Substitutions in a minibinder against Mlr4654

The target is the Mlr4654 protein from Hyphomicrobiales.

Target sequence: MLRLALATLLLATPAHAAEMAFFVKNLRSQAVAVELFSRNRETVWPGGDSVFLIQPGSQKSVPISCNPGESICYGAWVNGNDQINAGVGPDNDQPCDNCCFICVEKTTETIDLVP

Starting binder sequence: GRVHLTDAERAALFDDIEAQAAAQGIDARAFRALPDPNNQVVMARLESPEEIPVIERVIKETYADHGVPEDLIESLELEYDEEDGLLAAHIQLL

Structure prediction before any mutation:
Amino acid sequence: MLRLALATLLLATPAHAAEMAFFVKNLRSQAVAVELFSRNRETVWPGGDSVFLIQPGSQKSVPISCNPGESICYGAWVNGNDQINAGVGPDNDQPCDNCCFICVEKTTETIDLVP
Amino acid sequence: GRVHLTDAERAALFDDIEAQAAAQGIDARAFRALPDPNNQVVMARLESPEEIPVIERVIKETYADHGVPEDLIESLELEYDEEDGLLAAHIQLL
Repeated sequence: MLRLALATLLLATPAHAAEMAFFVKNLRSQAVAVELFSRNRETVWPGGDSVFLIQPGSQKSVPISCNPGESICYGAWVNGNDQINAGVGPDNDQPCDNCCFICVEKTTETIDLVP
Repeated sequence: GRVHLTDAERAALFDDIEAQAAAQGIDARAFRALPDPNNQVVMARLESPEEIPVIERVIKETYADHGVPEDLIESLELEYDEEDGLLAAHIQLL
């Protein structure tokens, strides 16, 4: 009797990126640039040489794709003057206790940029 | 708050918003805010500002279909970034 070889099929669950959104409200009188930084890998958002730019008194809702459970921190600075900054700073190198959020599918977090 | 959606009911509402928007050719995603589950957001990528009334109608009708008629919506604020084509609808439920 010819025996058929049983191929062992390993079921890999697809890695699911989560989608999360940040609502960045600029309560300052100047335009503010924002970047988001992963603390678990070298990803930044929006990425490249781009930033999220929020006009004075405006809110910008920014969706990102992230790995569930990863820590995401914000850095913010006055557009054109990165000496005036907040969060983990423009280079992700400043301590900040309330500037990081956990990536959770279909969740939003609010960032208020105060003077 | 007066609106009390369970996690399952909220997930079903969000899936339906996304499906109904897709039926109109609009790529939309729905989110809940923390810590208040009655603070919600729908984000949509629009081809033009002429789609704003379309997505606004989809949102209101879909909420109503899921037991949240317009009189249980405390506020609905729309922000449209014409540079990105990105609309955000901020929904606060009563």

All structures and binding effects described here are computed predictions, and none has been tested by experiment.

1. Is Asp81Arg likely to make the binder stickier toward the target? No, likely less sticky. Binder Asp81, on strand 3, forms a salt bridge with target Lys60, whereas the arginine variant has no reliable modeled pose. Placing one positive charge beside another is the probable cause. The parent sequence, meaning the best design so far, stays as it is.

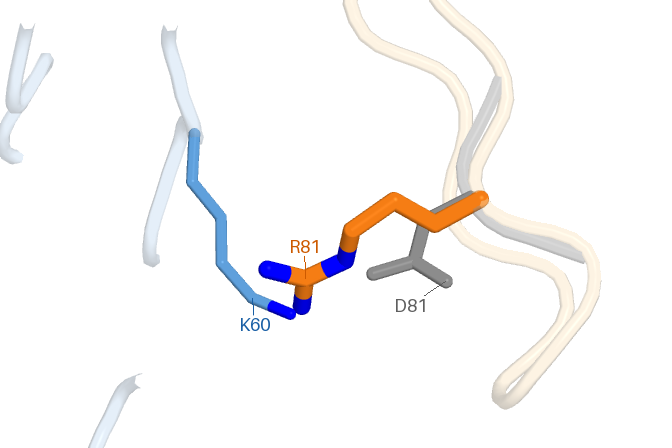
Asp81Arg overlaid on the parent's pose, with the old side chain in gray, the new one in orange and target Lys60 in blue. The close-ups each come from a single predicted structure, whose polar contacts are dashed; a bond that most other predictions lack is treated as absent in the text.

2. How does Arg45Tyr change binding to the target? It boosts predicted binding. Arg45, on binder strand 2, has no steady target partner, while tyrosine grazes target Pro63. Binder Met43 also gains packing against target Phe23, and binder Glu79 leaves target Gln59. An uncharged ring may suit this nonpolar patch better. Arg45Tyr joins the parent sequence.

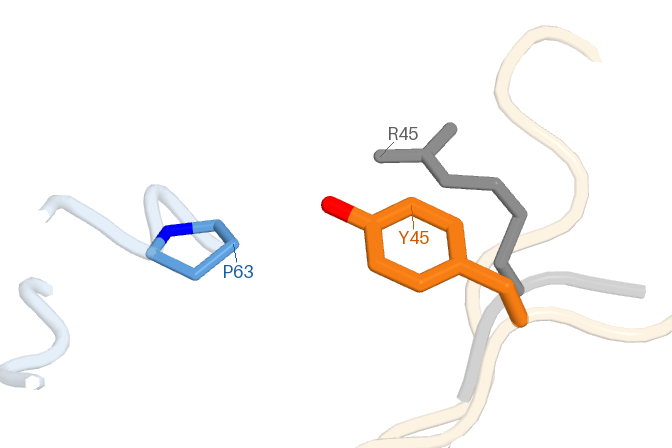
Arg45Tyr beside target Pro63.

3. If we swap in Phe31Lys, does the binder hold onto the target any differently? Yes, it is predicted to lose much of its hold. Phe31, on binder strand 1, nestles against target Glu19, Met20, Ala21, Lys106, Thr107 and Thr108. With lysine, the binder cannot be placed with confidence, suggesting that a flexible, charged chain is a poor replacement for the ring.

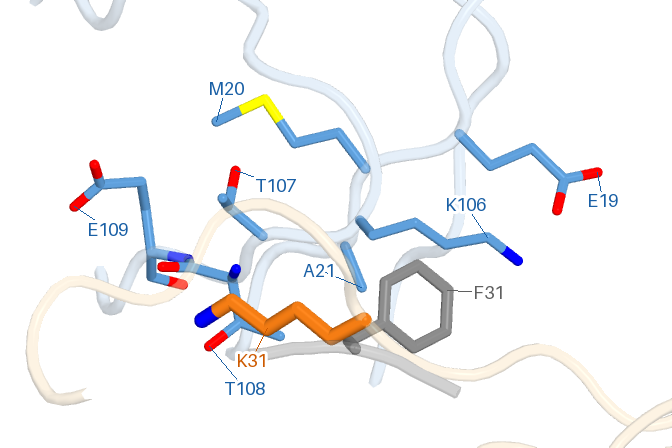
Phe31Lys overlaid on the parent's pose, among target Glu19 to Ala21 and Lys106 to Glu109.

4. What happens to binding if we go with Gly1Gln? Nothing really; the prediction is roughly unchanged. Neither residue makes a lasting target contact from this loop at the binder's N-terminus, so the parent sequence keeps glycine.

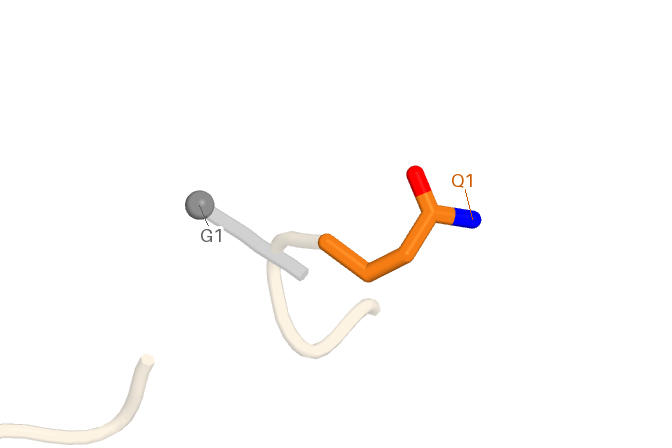
Gly1Gln with the parent overlaid on the variant's pose and no target residue near enough to draw.

5. Is Leu86Glu likely to make the binder stickier? No, likely less so. Leu86, on binder strand 4, rests against target Pro63, while glutamate instead hydrogen-bonds to target Ser61. Binder Ala30 gains a backbone hydrogen bond to target Lys106 and binder Ala88 meets target Phe23, but binder Asp81 loses its salt bridge to target Lys60. The lost packing and charge pair seem to outweigh the gains.

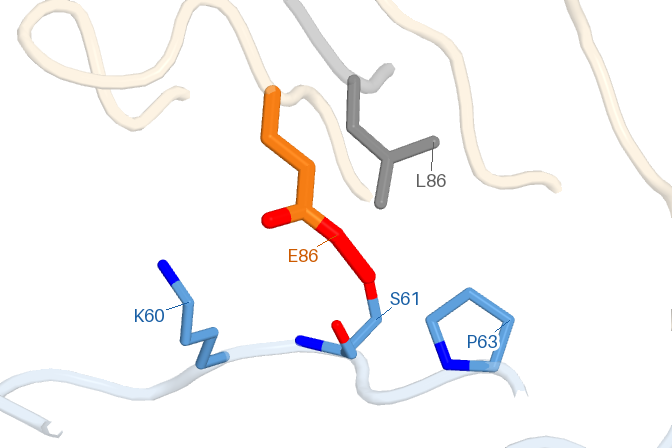
Leu86Glu with target Lys60, Ser61 and Pro63.

6. How does Glu18Asp affect binding? It erodes predicted binding. Glu18, on binder helix 1, forms a salt bridge with target Lys106, and aspartate finds no steady partner. The charge is the same, so the shorter side chain probably fails to reach.

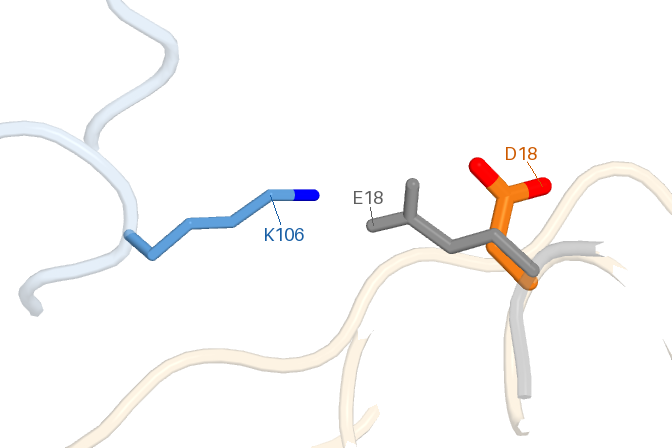
Glu18Asp with target Lys106.

7. With Ala33Glu swapped in, does the binder hold on any differently? Yes, its modeled hold is far weaker. Ala33, in a binder loop, only brushes target Thr108, and the glutamate variant yields no trustworthy pose. Its neighbors, binder Arg32 and Leu34, pair with the target's backbone in the starting design, so a larger, charged residue may disturb that close approach.

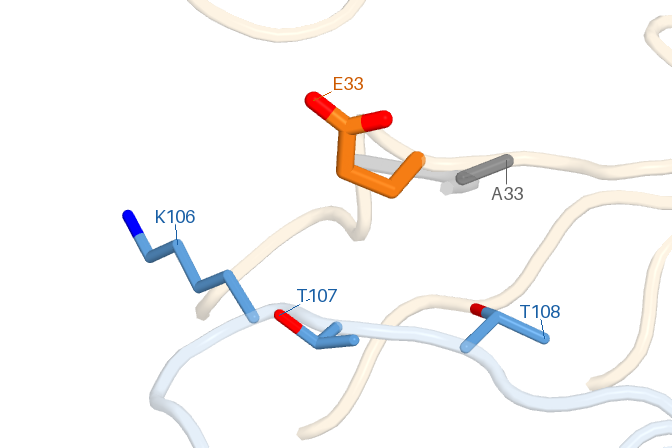
Ala33Glu with target Lys106, Thr107 and Thr108.

8. What happens if we go with Ala30Thr? Very little; computed binding is about the same. Ala30, on binder strand 1, lightly contacts target Lys106, while threonine hydrogen-bonds to it through both backbone and side chain. Such bonds may merely replace those made with water. The parent sequence keeps alanine.

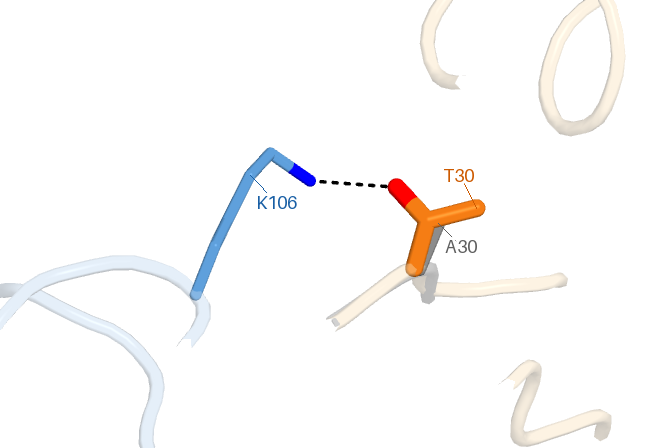
Ala30Thr beside target Lys106.

9. Is Val41Ala likely to make the binder stickier toward the target? Yes, likely far stickier. Val41, on binder strand 2, lies against target Phe23 and Thr108. Alanine keeps only the Phe23 contact, and binder Glu79 gains a hydrogen bond to target Ser61. A smaller side chain may let the surfaces settle together, though the contacts alone do not explain so large a gain. Val41Ala joins Arg45Tyr in the parent sequence.

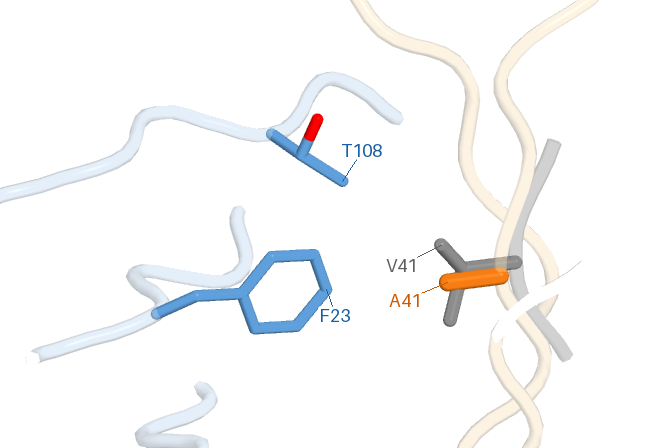
Val41Ala with target Phe23 and Thr108.

10. How does Phe31Ile change binding? It sharply erodes predicted binding. Binder Phe31 spans target Glu19 to Ala21 and Lys106 to Thr108, but the isoleucine variant has no dependable pose. Being nonpolar is apparently not enough, since a shorter, branched chain lacks the ring's reach and flat face.

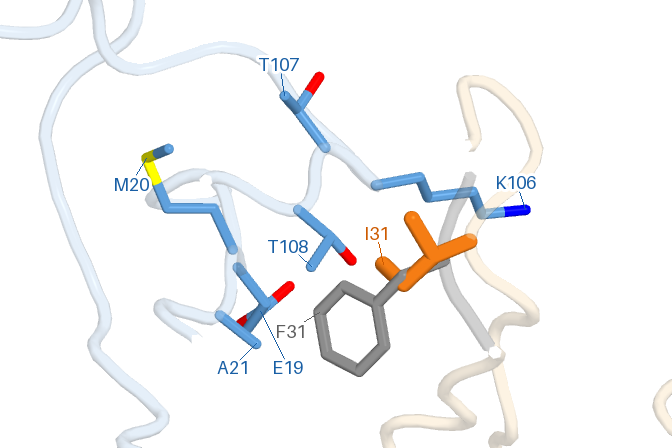
Phe31Ile among target Glu19 to Ala21 and Lys106 to Thr108.

11. If we swap in Phe14Asp, does the binder's hold change? Yes, it is expected to loosen greatly. Phe14, on binder helix 1, just skims target Lys106, and aspartate makes no steady contact despite its complementary charge. So small a contact hardly explains the drop. The ring may also support the binder's own fold.

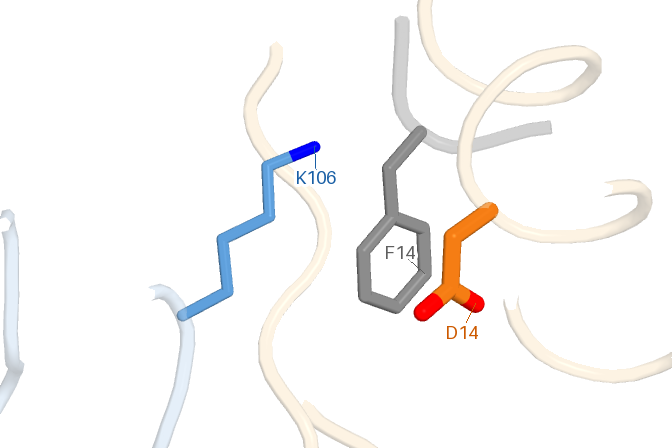
Phe14Asp with target Lys106.

12. What happens to binding with Phe31Trp? It is predicted to get much weaker. Tryptophan retains the packing against target Met20, Ala21 and Lys106 to Thr108, and trades packing against target Glu19 for a hydrogen bond to its backbone. Binder Met43 also gains contact with target Ala21 and Phe23. These contacts do not account for the loss, though the larger ring may strain the fit.

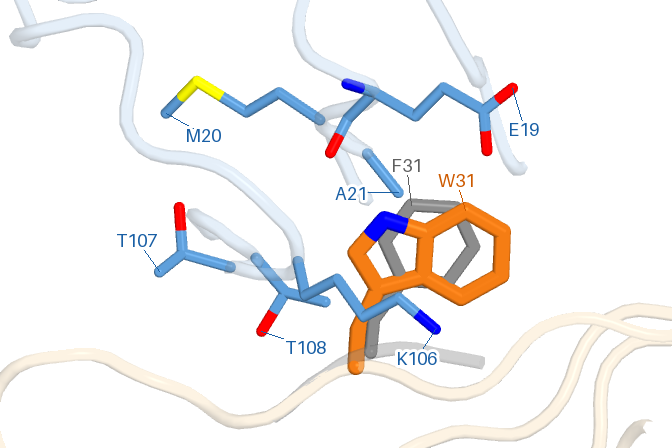
Phe31Trp among target Glu19 to Ala21 and Lys106 to Thr108.

13. Is Ala41Leu likely to give a stickier binder? No, likely a less sticky one. Leucine leans on target Thr108 in place of alanine's partner, target Phe23. Binder Glu79 also exchanges its hydrogen bond to target Ser61 for packing against target Gln59. As with valine, extra bulk here seems to hinder the fit, and the parent sequence keeps Ala41.

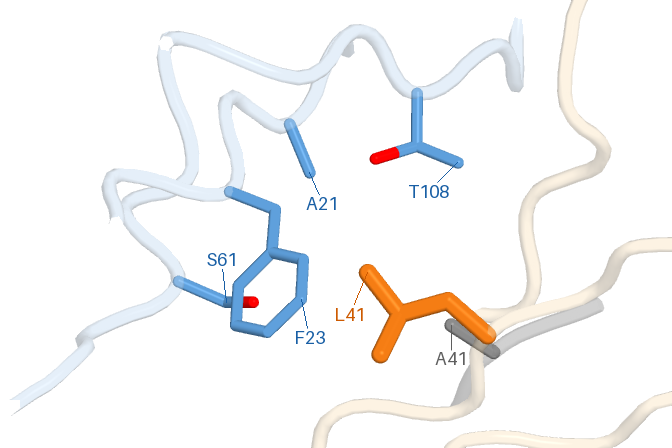
Ala41Leu with target Ala21, Phe23, Ser61 and Thr108.

14. How does Asp84Ala alter binding? It erodes predicted binding severely. Asp84, in a binder loop, forms a salt bridge with target Lys60. Alanine has no lasting contact, and the binder adopts a different pose, which suggests that the charge pair helps set its orientation.

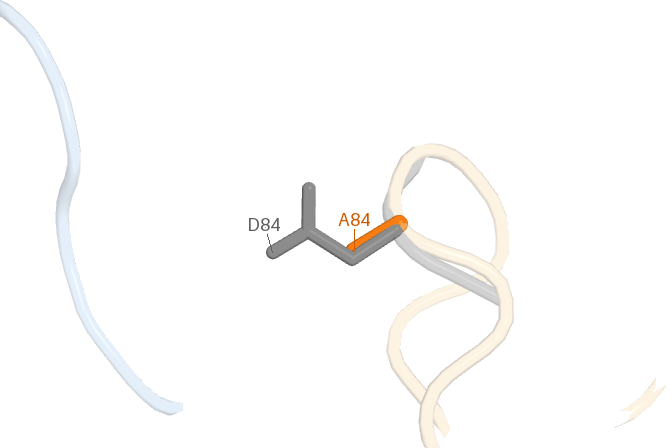
Asp84Ala with the parent overlaid on the variant's pose and no target residue near enough to draw.

15. If we swap in Ala33Glu now that the parent sequence carries Ala41, does the binder hold on any differently? Yes, it again loses much of its predicted hold. Alanine's light touch on target Thr108 gives way to an uncertain pose. Glutamate seems to suit this loop poorly with either valine or alanine at binder position 41.

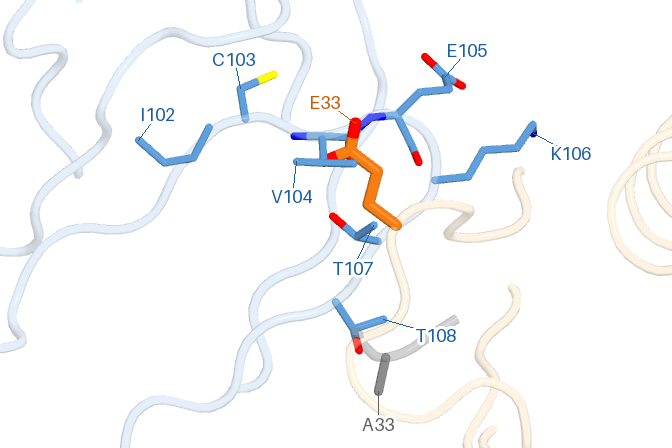
Ala33Glu overlaid on the parent's pose, alongside target Ile102 to Thr108.

16. What happens if we go with Leu86Met? Computed binding gets much weaker. Binder Leu86 sits against target Pro63, and the methionine variant cannot be positioned reliably. Since both glutamate and nonpolar methionine fare worse here, leucine's branched shape may matter as well as its hydrophobicity.

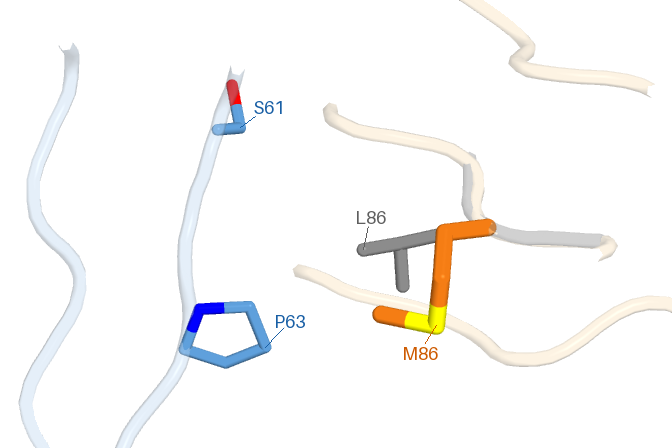
Leu86Met overlaid on the parent's pose, with target Ser61 and Pro63.

17. Is Met43Asn likely to make the binder stickier? No, likely far less sticky. Met43, on binder strand 2, packs against target Ser61 and Pro63, while asparagine offers only a hydrogen bond to Ser61. Binder Ala41 loses target Phe23, binder Glu79 shifts from target Ser61 to Gln59, and binder Leu86 picks up target Ser61. A short, polar side chain probably leaves the nonpolar patch poorly covered.

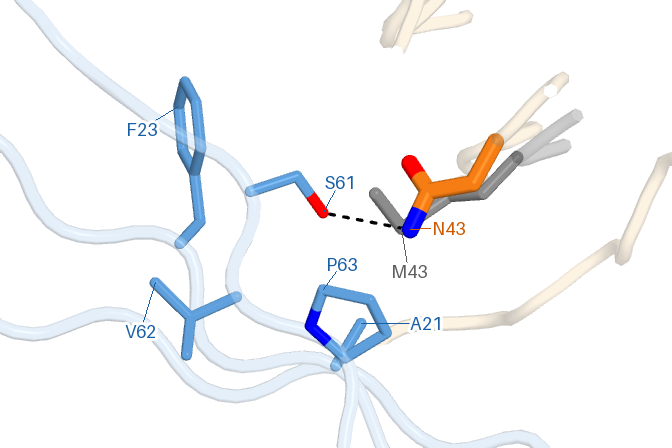
Met43Asn with target Ala21, Phe23 and Ser61 to Pro63.

18. How does Met43Leu change binding to the target? It boosts predicted binding. Leucine keeps the contact with target Pro63 and trades target Ser61 for Phe23, plausibly a better partner for a hydrocarbon chain. Binder Phe14 now packs against target Lys106, binder Ala30 makes a backbone hydrogen bond to that lysine, and binder Leu86 reaches target Ser61, although binder Glu79 loses its hydrogen bond there. Met43Leu is carried forward.

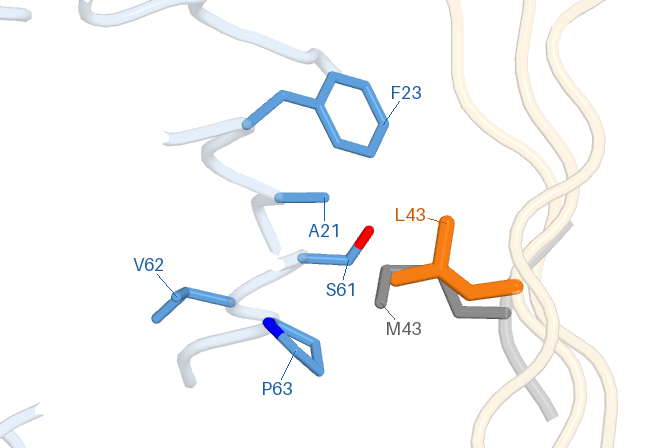
Met43Leu with target Ala21, Phe23 and Ser61 to Pro63.

The best design of the series combines Val41Ala, Met43Leu and Arg45Tyr. It is predicted to bind far better than the starting design, and its interface is modeled with confidence.

Final binder sequence: GRVHLTDAERAALFDDIEAQAAAQGIDARAFRALPDPNNQAVLAYLESPEEIPVIERVIKETYADHGVPEDLIESLELEYDEEDGLLAAHIQLL

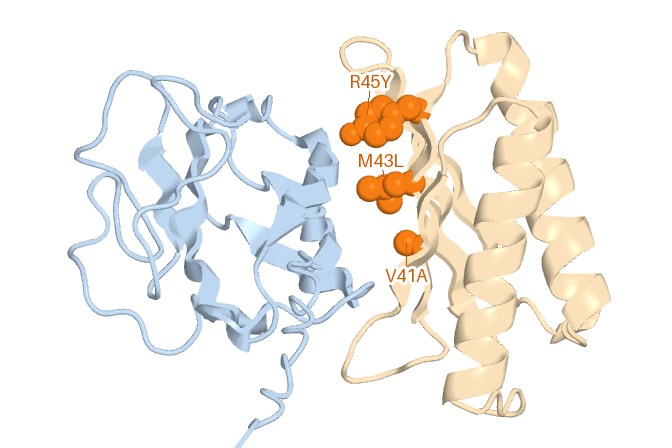
The whole final complex, with the target in pale blue, the binder in pale orange and the side chains that differ from the start as orange spheres.

What does this target want from a binder? The predictions favor a strand that pairs with the backbone of target Lys106 and Thr108 through binder Arg32, with phenylalanine at binder position 31 to span target Glu19 to Ala21 and Lys106 to Thr108. Over target Phe23 and Pro63, they favor closely fitted, largely nonpolar binder residues: a small alanine at 41, leucines at 43 and 86, and tyrosine at 45. They also favor acids that can reach the target's lysines, namely binder Glu18 for Lys106 and binder Asp81 and Asp84 for Lys60, and they favor keeping binder Phe14 and Ala33.

On the binder, the predictions argue against shortening, removing or reversing those acids, adding bulk at 41, placing an acid at 14 or 33, and trading packing at 43 or 86 for a hydrogen bond. Even nonpolar replacements fare poorly at 31 and 86, so shape appears to count as much as chemical class.